# Fitting a minibinder to a RAMA domain protein

A protein surface rich in polar side chains poses a chemical problem: water already satisfies those groups, and a binder must repay the cost of displacing it. Our target, a RAMA domain-containing protein from Sphingomonadales, offers such a site, with arginines, aspartates and small polar residues on loops and helices beside a few hydrophobic side chains.

Target sequence: MQIDIDFEVFKELTARREHEAHTYNDVLRELLGMDSSIDRLEGIGREDGLVSGGRKSFVLRDGELPDGTKLRAIYKGTGYRATIQDGRWVDSEGREHRSPSAAASAISHTNVNGLRFWHAKRPNDHDFTRLDILLARRP

Starting binder, 89 residues: GRKYKIGQKILAKPDPYSEPSTEYVLAYVENSKGKLLAVVSDEKNPKFDPEDANYSLYDEEEGYFDALADDADRLYAEGYKKYQAYLAQ

Computed backbone of the complex, before any changes:
Amino acid sequence: MQIDIDFEVFKELTARREHEAHTYNDVLRELLGMDSSIDRLEGIGREDGLVSGGRKSFVLRDGELPDGTKLRAIYKGTGYRATIQDGRWVDSEGREHRSPSAAASAISHTNVNGLRFWHAKRPNDHDFTRLDILLARRP
Amino acid sequence: GRKYKIGQKILAKPDPYSEPSTEYVLAYVENSKGKLLAVVSDEKNPKFDPEDANYSLYDEEEGYFDALADDADRLYAEGYKKYQAYLAQ
């Protein structure tokens, strides 16, 4: 989806970005008074749109990862990627996994500590962080 | 306590959703809260690499890996050192 804005609008939006992970959409939502977790679809007859709108977090024993979280790992010199899509852990081949360790085992063919194997970057994070460290922090 | 002998093969799984697989018990360590954990690996003589996830901390009481041990990197290193000392006996 695209909108046309003039240079002065673009410049002002850019100036309000606090860091490179703070998107233009984030800035627009803030300016419009939209709380990204609460204030959405006030279109009354669409209450289930939140679920289909990709808002679910991936729930795991040790915490949760928001929709849109990016994941990466390096195993024996090869890079692997995954994302959280509407509460599901989806790898680069489109396969779903029920836990970080299950996702890691699909790569390594053995059981490993998935929270140590994967690094994650949540939508508002600046950098990728090893998942055990990320989840041990209480955001 | 300590259910397993050093070097013993066990069946363990990382979490309730994973398939169990064989692991070798390399050492017992205590985290900063005094909880006893078993350092395990799928290899009998794994190389220690702090960047590699080939070690895990097994919680015998829960029956799964303790994936969020605050001091996990220290415990992995301690477990490796203990295991190397055990092998040298």

All structures and binding effects here are inferred by computation, and none is measured. Each candidate is built from, and compared with, the incumbent, the best design so far. Changes always belong to the binder, and target residues are identified as such.

## Candidate 1: p.Ser21Arg and p.Ala67Val

Binder Ser21, on the second strand, hydrogen-bonds to target Asn111, while Ala67, in a loop, rests against target Leu115. The variant is predicted to lose affinity. It has no reliable placement on the target, so there are no new contacts to interpret. Arginine may be too long to replace serine here, but valine could also be responsible.

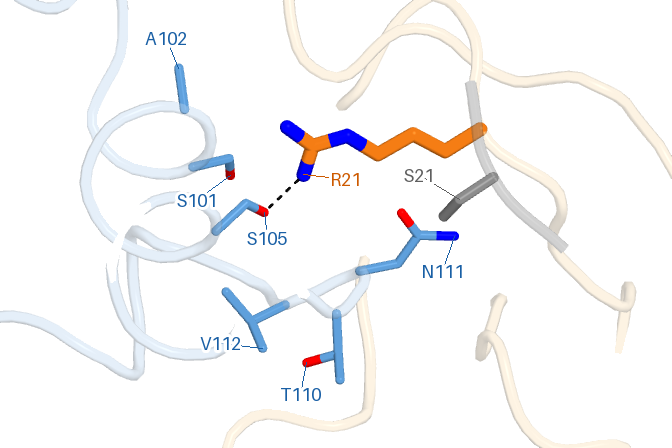
p.Ser21Arg near target Thr110, Asn111 and Val112, with the old side chain gray, the new one orange and target residues blue. Here and below, any dashes link polar atoms that lie close in one sampled model; the description keeps to bonds found in a majority of the models.

## Candidate 2: p.Ala67Glu

This change puts an acid in place of the methyl group that meets target Leu115. Per the model, it probably boosts affinity greatly. Glu67 forms a salt bridge with target Arg61, hydrogen-bonds to target Ser101 and, through backbone, to target Asn113, and packs against target Asn113 and Leu115. Binder Pro14 also gains a backbone hydrogen bond to target Arg61.

Glutamate seems to suit this spot because its methylenes provide packing while its carboxylate reaches polar partners. These gains apparently outweigh the like charge of nearby target Asp62. This candidate becomes the incumbent.

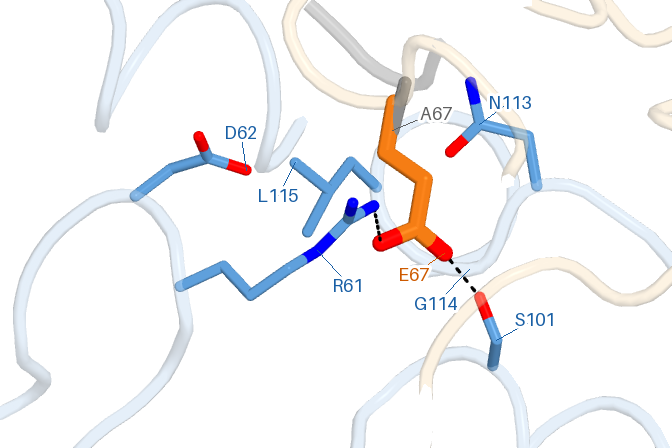
p.Ala67Glu among target Arg61, Asp62, Ser101, Asn113 and Leu115.

## Candidate 3: p.Tyr17Ile

The binder's loop residue Tyr17 lies against target Arg98 and Ser99. For p.Tyr17Ile, predicted binding is much lower, and no trustworthy pose emerges. A flat aromatic ring can cover an arginine side chain in a way that branched isoleucine may be unable to copy.

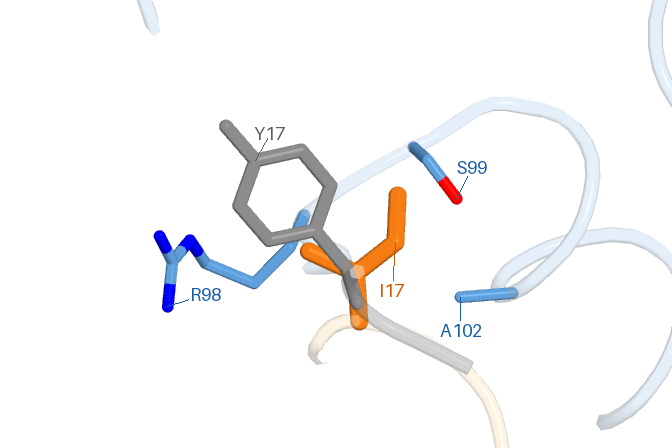
p.Tyr17Ile laid onto the incumbent's pose, beside target Arg98 and Ser99.

## Candidate 4: p.Asp42Thr and p.Glu67Ile

Binder Asp42, in a loop, packs against and hydrogen-bonds to target Thr110. Glu67 holds the polar network around target Arg61. It seems that this pair, placed in the incumbent, is unfavorable to predicted binding. Thr42 only grazes target Asn111, and Ile67 makes glancing contacts with no salt bridge. Binder Pro14 and Phe65 also lose their backbone hydrogen bonds to target Arg61. Removing either acid could explain the decline.

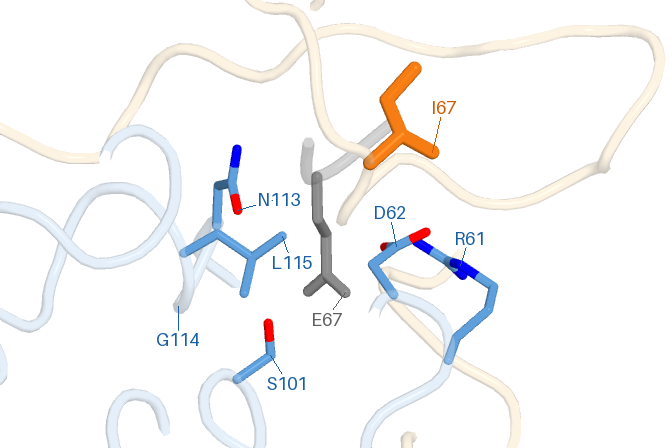
p.Glu67Ile near target Arg61, Ser101, Asn113 and Leu115.

## Candidate 5: p.Tyr17Asn and p.Asp42Thr

Here the ring against target Arg98 and Ser99 is replaced along with the acid that bonds to target Thr110. The modeled pair appears to impair binding severely. Asn17 still touches target Arg98 and hydrogen-bonds to its backbone, but Thr42 scarcely reaches target Thr110, and binder Asp73 loses its salt bridge to target Arg130. The new hydrogen bond seems insufficient to cover these losses.

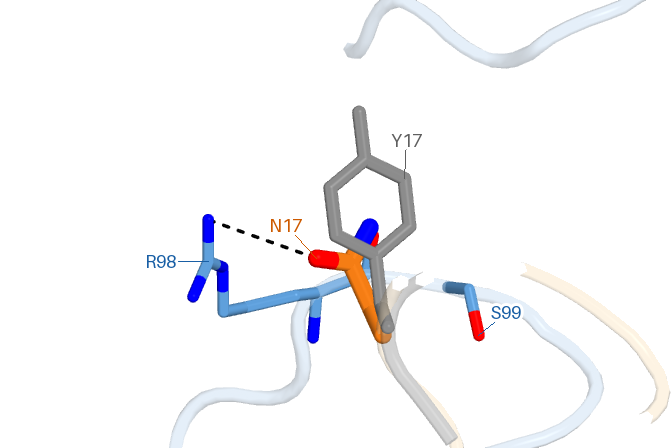
p.Tyr17Asn beside target Arg98 and Ser99.

## Candidate 6: p.Ala53Asn and p.Glu67Ile

Binder Ala53, in a loop, sits against target Phe117, and Glu67 pairs with target Arg61. This variant is expected to lose a great deal of affinity. The binder shifts position, leaving Asn53 without a stable contact and Ile67 just brushing target Asn113. A polar amide may be a poor partner for a phenyl ring, although the missing glutamate prevents us from blaming it alone.

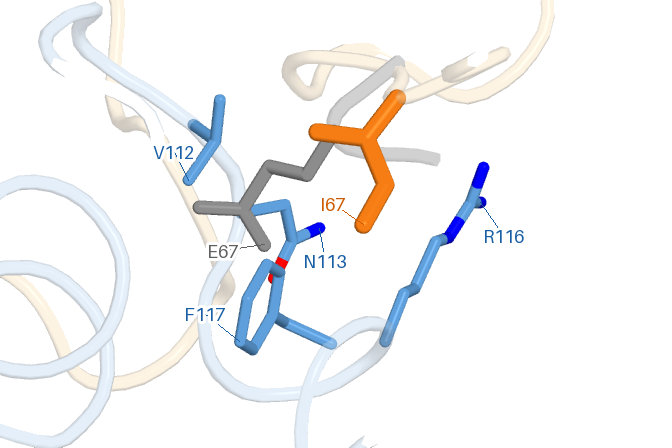
p.Glu67Ile with the old binder laid onto the new pose, showing target Val112, Asn113, Arg116 and Phe117.

## Candidate 7: p.Pro20Gln

The binder's loop residue Pro20 has only slight contact with target Asn111. Per the model, p.Pro20Gln probably lowers affinity sharply. No dependable pose remains, which so small a contact does not explain. Proline restricts the backbone and may position binder Glu19 and Ser21, both hydrogen-bonded to target Asn111.

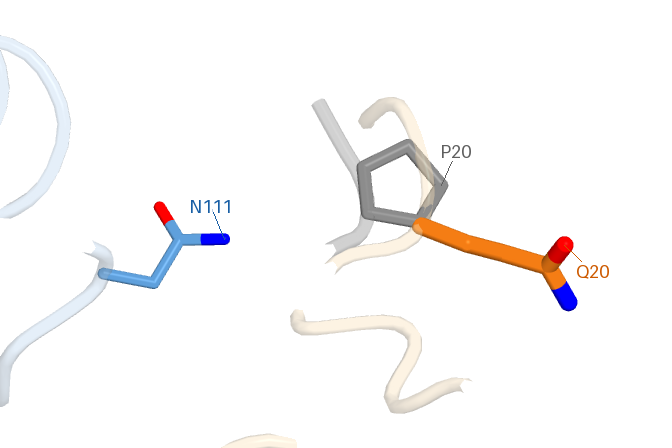
p.Pro20Gln laid onto the incumbent's pose, near target Asn111.

## Candidate 8: p.Ala72Ser and p.Tyr76Leu

Both positions lie in the binder's helix, where Ala72 has no lasting target contact and Tyr76 leans on target Arg116. For this pair, computed binding is higher. Ser72 adds a hydrogen bond to target Arg116, while Leu76 preserves the packing against it. The arginine plausibly benefits from having both polar and nonpolar partners, though the credit cannot be divided. Both changes enter the incumbent.

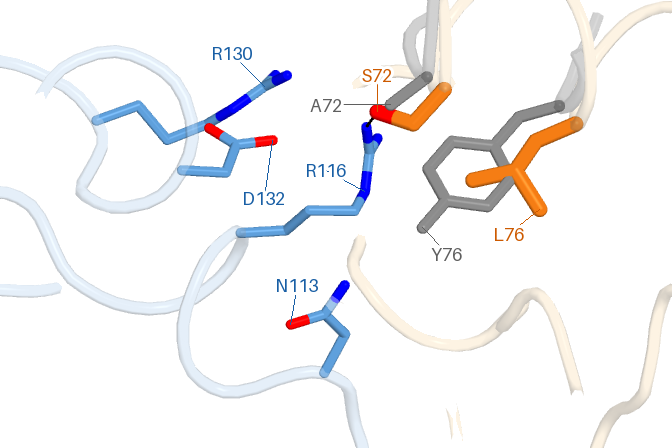
p.Ala72Ser and p.Tyr76Leu near target Asn113, Arg116 and Arg130.

## Candidate 9: p.Asp42Asn

This change neutralizes the binder acid that bonds to target Thr110 while keeping its shape. It seems essentially inconsequential for predicted binding. Asn42 hydrogen-bonds to the backbone of target Asn111 instead. Elsewhere, binder Asp52 and Ala53 gain backbone hydrogen bonds, while Phe65 and Glu67 give up hydrogen bonds. The exchanges may cancel, and a charge at position 42 looks dispensable. The incumbent keeps Asp42.

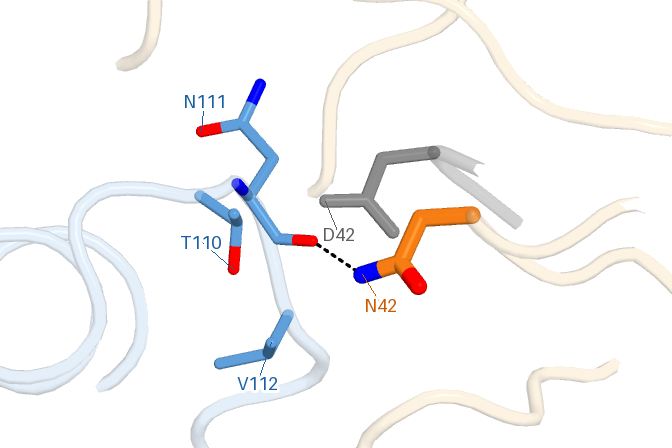
p.Asp42Asn beside target Thr110, Asn111 and Val112.

## Candidate 10: p.Asp15Asn and p.Phe65Tyr

The binder's loop residue Asp15 hydrogen-bonds to target Ser99. Phe65, on the fifth strand, packs against target Asn111 and Val112 and makes a backbone hydrogen bond to target Arg61. In the model, these changes appear to impair binding heavily, leaving no convincing pose. Both look conservative, yet an amide is a weaker acceptor than a carboxylate, and an added hydroxyl needs room and a partner. Either might matter.

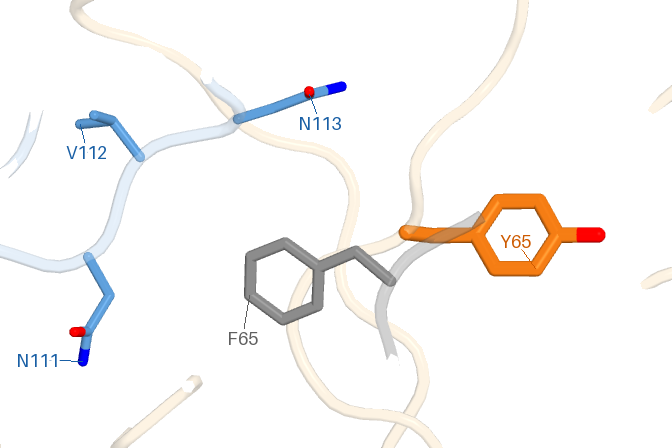
p.Phe65Tyr beside target Asn111, Val112 and Asn113.

## Candidate 11: p.Ala12Pro

Binder Ala12, on the first strand, lightly touches target Asn111. The p.Ala12Pro variant is predicted to lose much of its affinity, and it cannot be placed with confidence. Proline lacks a backbone NH and fits poorly in most strands, so it may distort this part of the binder.

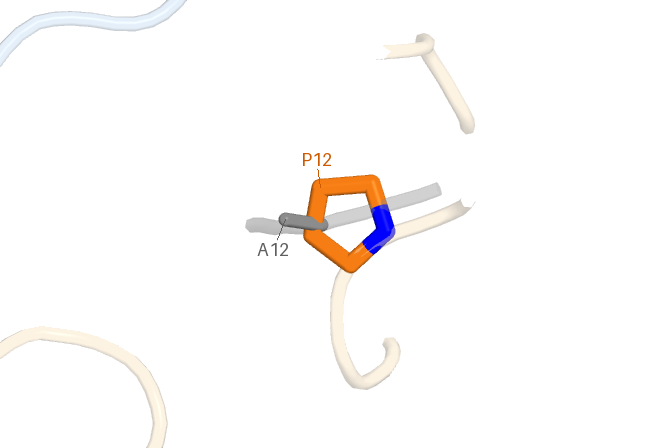
p.Ala12Pro laid onto the incumbent's pose, with no target residue close enough to draw.

## Candidate 12: p.Pro14Phe and p.Tyr64Trp

The binder's loop residue Pro14 nestles against target Ser101 and Asn111, while Tyr64, on the fifth strand, skims target Arg61. Per the model, the pair probably lowers affinity steeply. The pose becomes unreliable. Both replacements are larger, so crowding is plausible, as is the loss of proline's hold on the loop.

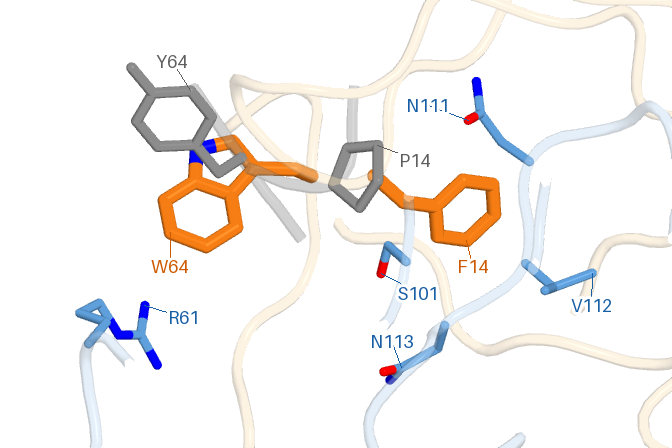
p.Pro14Phe and p.Tyr64Trp near target Arg61, Ser101 and Asn111.

## Candidate 13: p.Ala12Ser

This change adds a hydroxyl to the strand residue that brushes target Asn111. For p.Ala12Ser, predicted binding is about steady. Ser12 makes a backbone hydrogen bond to target Asn111 without clear benefit. Together with the proline result, this suggests that position 12 accepts small residues that preserve an ordinary backbone. The incumbent retains Ala12.

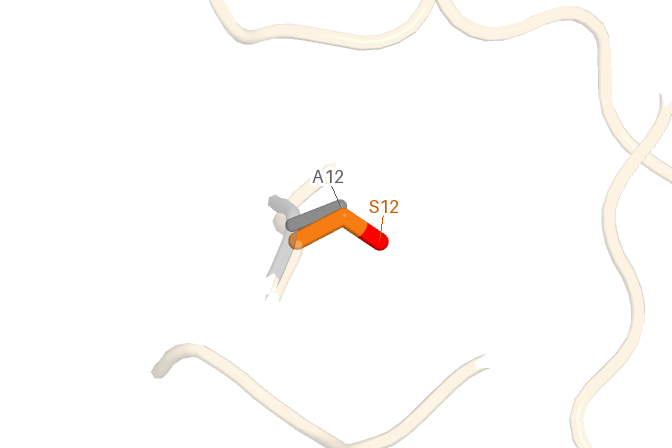
p.Ala12Ser, with no target residue close enough to draw.

## Candidate 14: p.Glu67Ile and p.Leu68Met

Binder Glu67 pairs with target Arg61, and its loop neighbor Leu68 packs against target Asp62, Leu115, Asp132 and Leu135. This combination seems unfavorable to modeled binding. Met68 keeps those contacts and also reaches target Ala136, whereas Ile67 retains only the backbone hydrogen bond to target Asn113. The lost glutamate interactions are the likelier cause, although methionine is not tested alone.

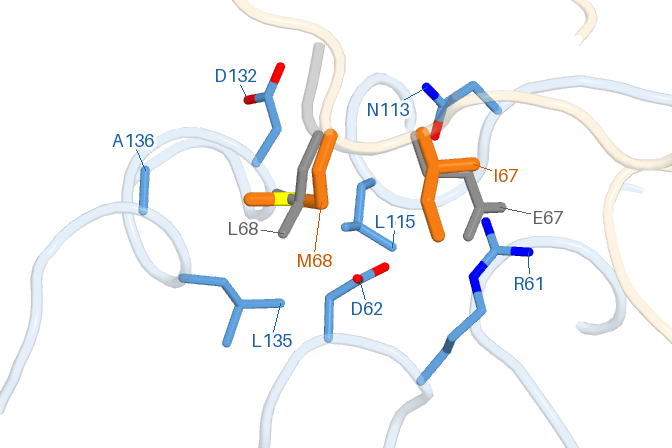
p.Glu67Ile and p.Leu68Met among target Arg61, Asp62, Leu115, Asp132 and Leu135.

## Candidate 15: p.Asp73Ala

Asp73, in the binder's helix, forms salt bridges with target Arg116 and Arg130. What is modeled is its shortening to alanine, and this appears to impair binding. Ala73 hardly contacts target Arg116, and binder Leu76 loses its packing there. Binder Glu51 picks up a salt bridge to target Arg130, but apparently cannot replace an acid that serves both arginines.

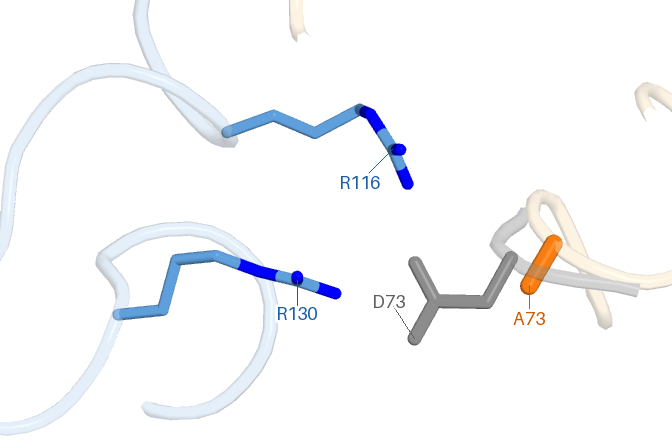
p.Asp73Ala beside target Arg116 and Arg130.

## Candidate 16: p.Glu23Gln and p.Ala53Pro

Binder Glu23, on the second strand, just reaches target Asn111, while Ala53 rests on target Phe117. The variant is expected to gain affinity. Gln23 lightly touches target Thr110 and Asn111, Pro53 maintains the contact with target Phe117, and binder Ala12 gains a backbone hydrogen bond to target Asn111. These modest differences do not fully explain the gain. Proline may stiffen its loop while offering a nonpolar face, or removing the charge at position 23 may help. Both changes enter the incumbent.

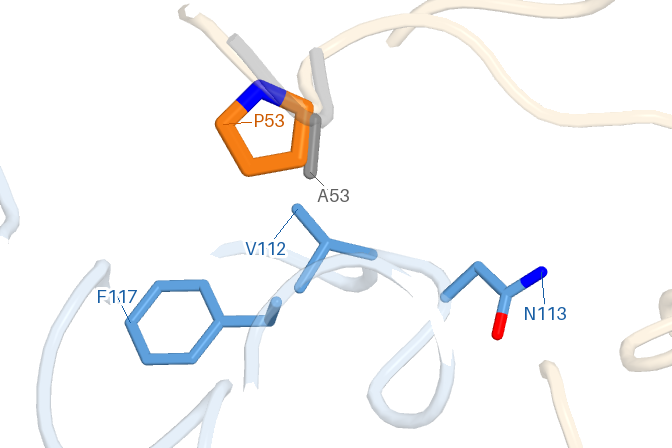
p.Ala53Pro near target Val112, Asn113 and Phe117.

## Candidate 17: p.Tyr17Asn and p.Glu67Ile

In the incumbent, Tyr17 covers target Arg98 and Glu67 pairs with target Arg61. Per the model, replacing both probably lowers affinity greatly. Asn17 makes a backbone hydrogen bond to target Arg98 in place of the ring's packing, and Ile67 has only faint contacts. Binder Asp42 also loses its bond to target Thr110. Some new backbone hydrogen bonds form, but they seem poor substitutes for the ring and the salt bridge.

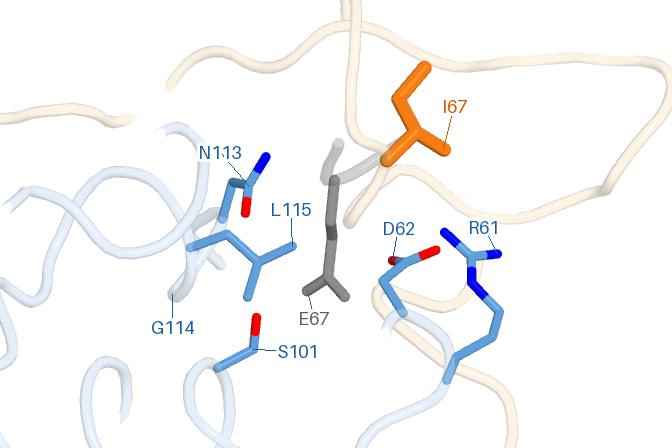
p.Glu67Ile near target Arg61, Asp62, Asn113 and Leu115.

## Candidate 18: p.Ser18Trp and p.Asn54Asp

Both are binder loop residues with light contacts: Ser18 with target Ser99, Ser101, Ala102 and Asn111, and Asn54 with target Thr110. For this pair, predicted binding is far lower, with no credible pose. A serine with such close surroundings may leave no room for tryptophan, though the added charge at position 54 could contribute.

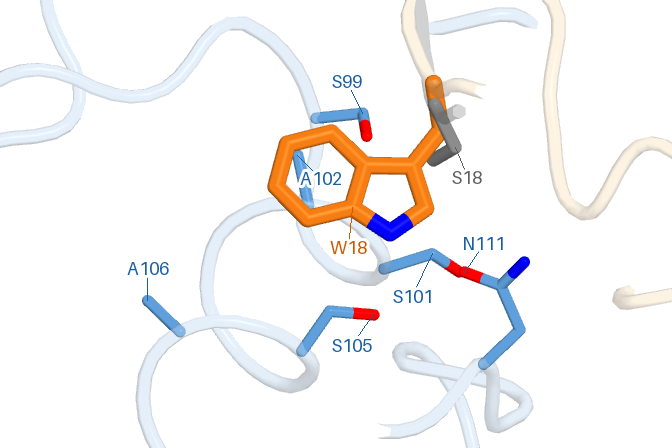
p.Ser18Trp laid onto the incumbent's pose, near target Ser99, Ser101, Ala102 and Asn111.

## What this target wants from a binder

The best design is candidate 16, carrying p.Glu23Gln, p.Ala53Pro, p.Ala67Glu, p.Ala72Ser and p.Tyr76Leu. Its predicted binding is far better than that of the starting design, and its interface is modeled with confidence.

Final sequence: GRKYKIGQKILAKPDPYSEPSTQYVLAYVENSKGKLLAVVSDEKNPKFDPEDPNYSLYDEEEGYFDELADDSDRLLAEGYKKYQAYLAQ

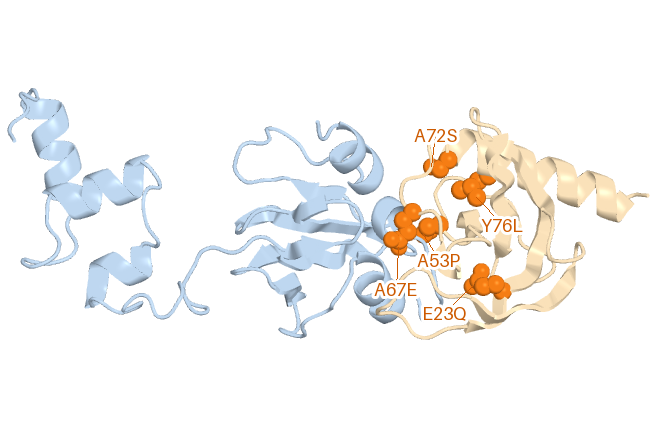
The final complex, with the target pale blue, the binder pale orange and side chains that differ from the start as orange spheres.

The predictions favor acids placed against the target's arginines. Binder Glu67, serving target Arg61 and Ser101, and Asp73, serving target Arg116 and Arg130, are each supported by a single change. An aromatic ring at binder position 17 is likewise favored against target Arg98.

The best design surrounds these with nonpolar packing: binder Pro53 on target Phe117, Phe65 on target Val112, Leu68 on target Leu115 and Leu135, and Leu76 on target Arg116. Short polar side chains supply hydrogen bonds, from binder Asp15 to target Ser99, Ser21 to target Asn111, and Ser72 to target Arg116. Position 42 accepts aspartate or asparagine. Many of these preferences rest on contacts or paired changes and are less certain.

The predictions argue against removing the acids at binder positions 67 and 73, replacing Tyr17 or Pro20, or putting proline at position 12. More tentatively, they favor keeping binder positions 14, 18 and 21 compact where they approach target Asn111.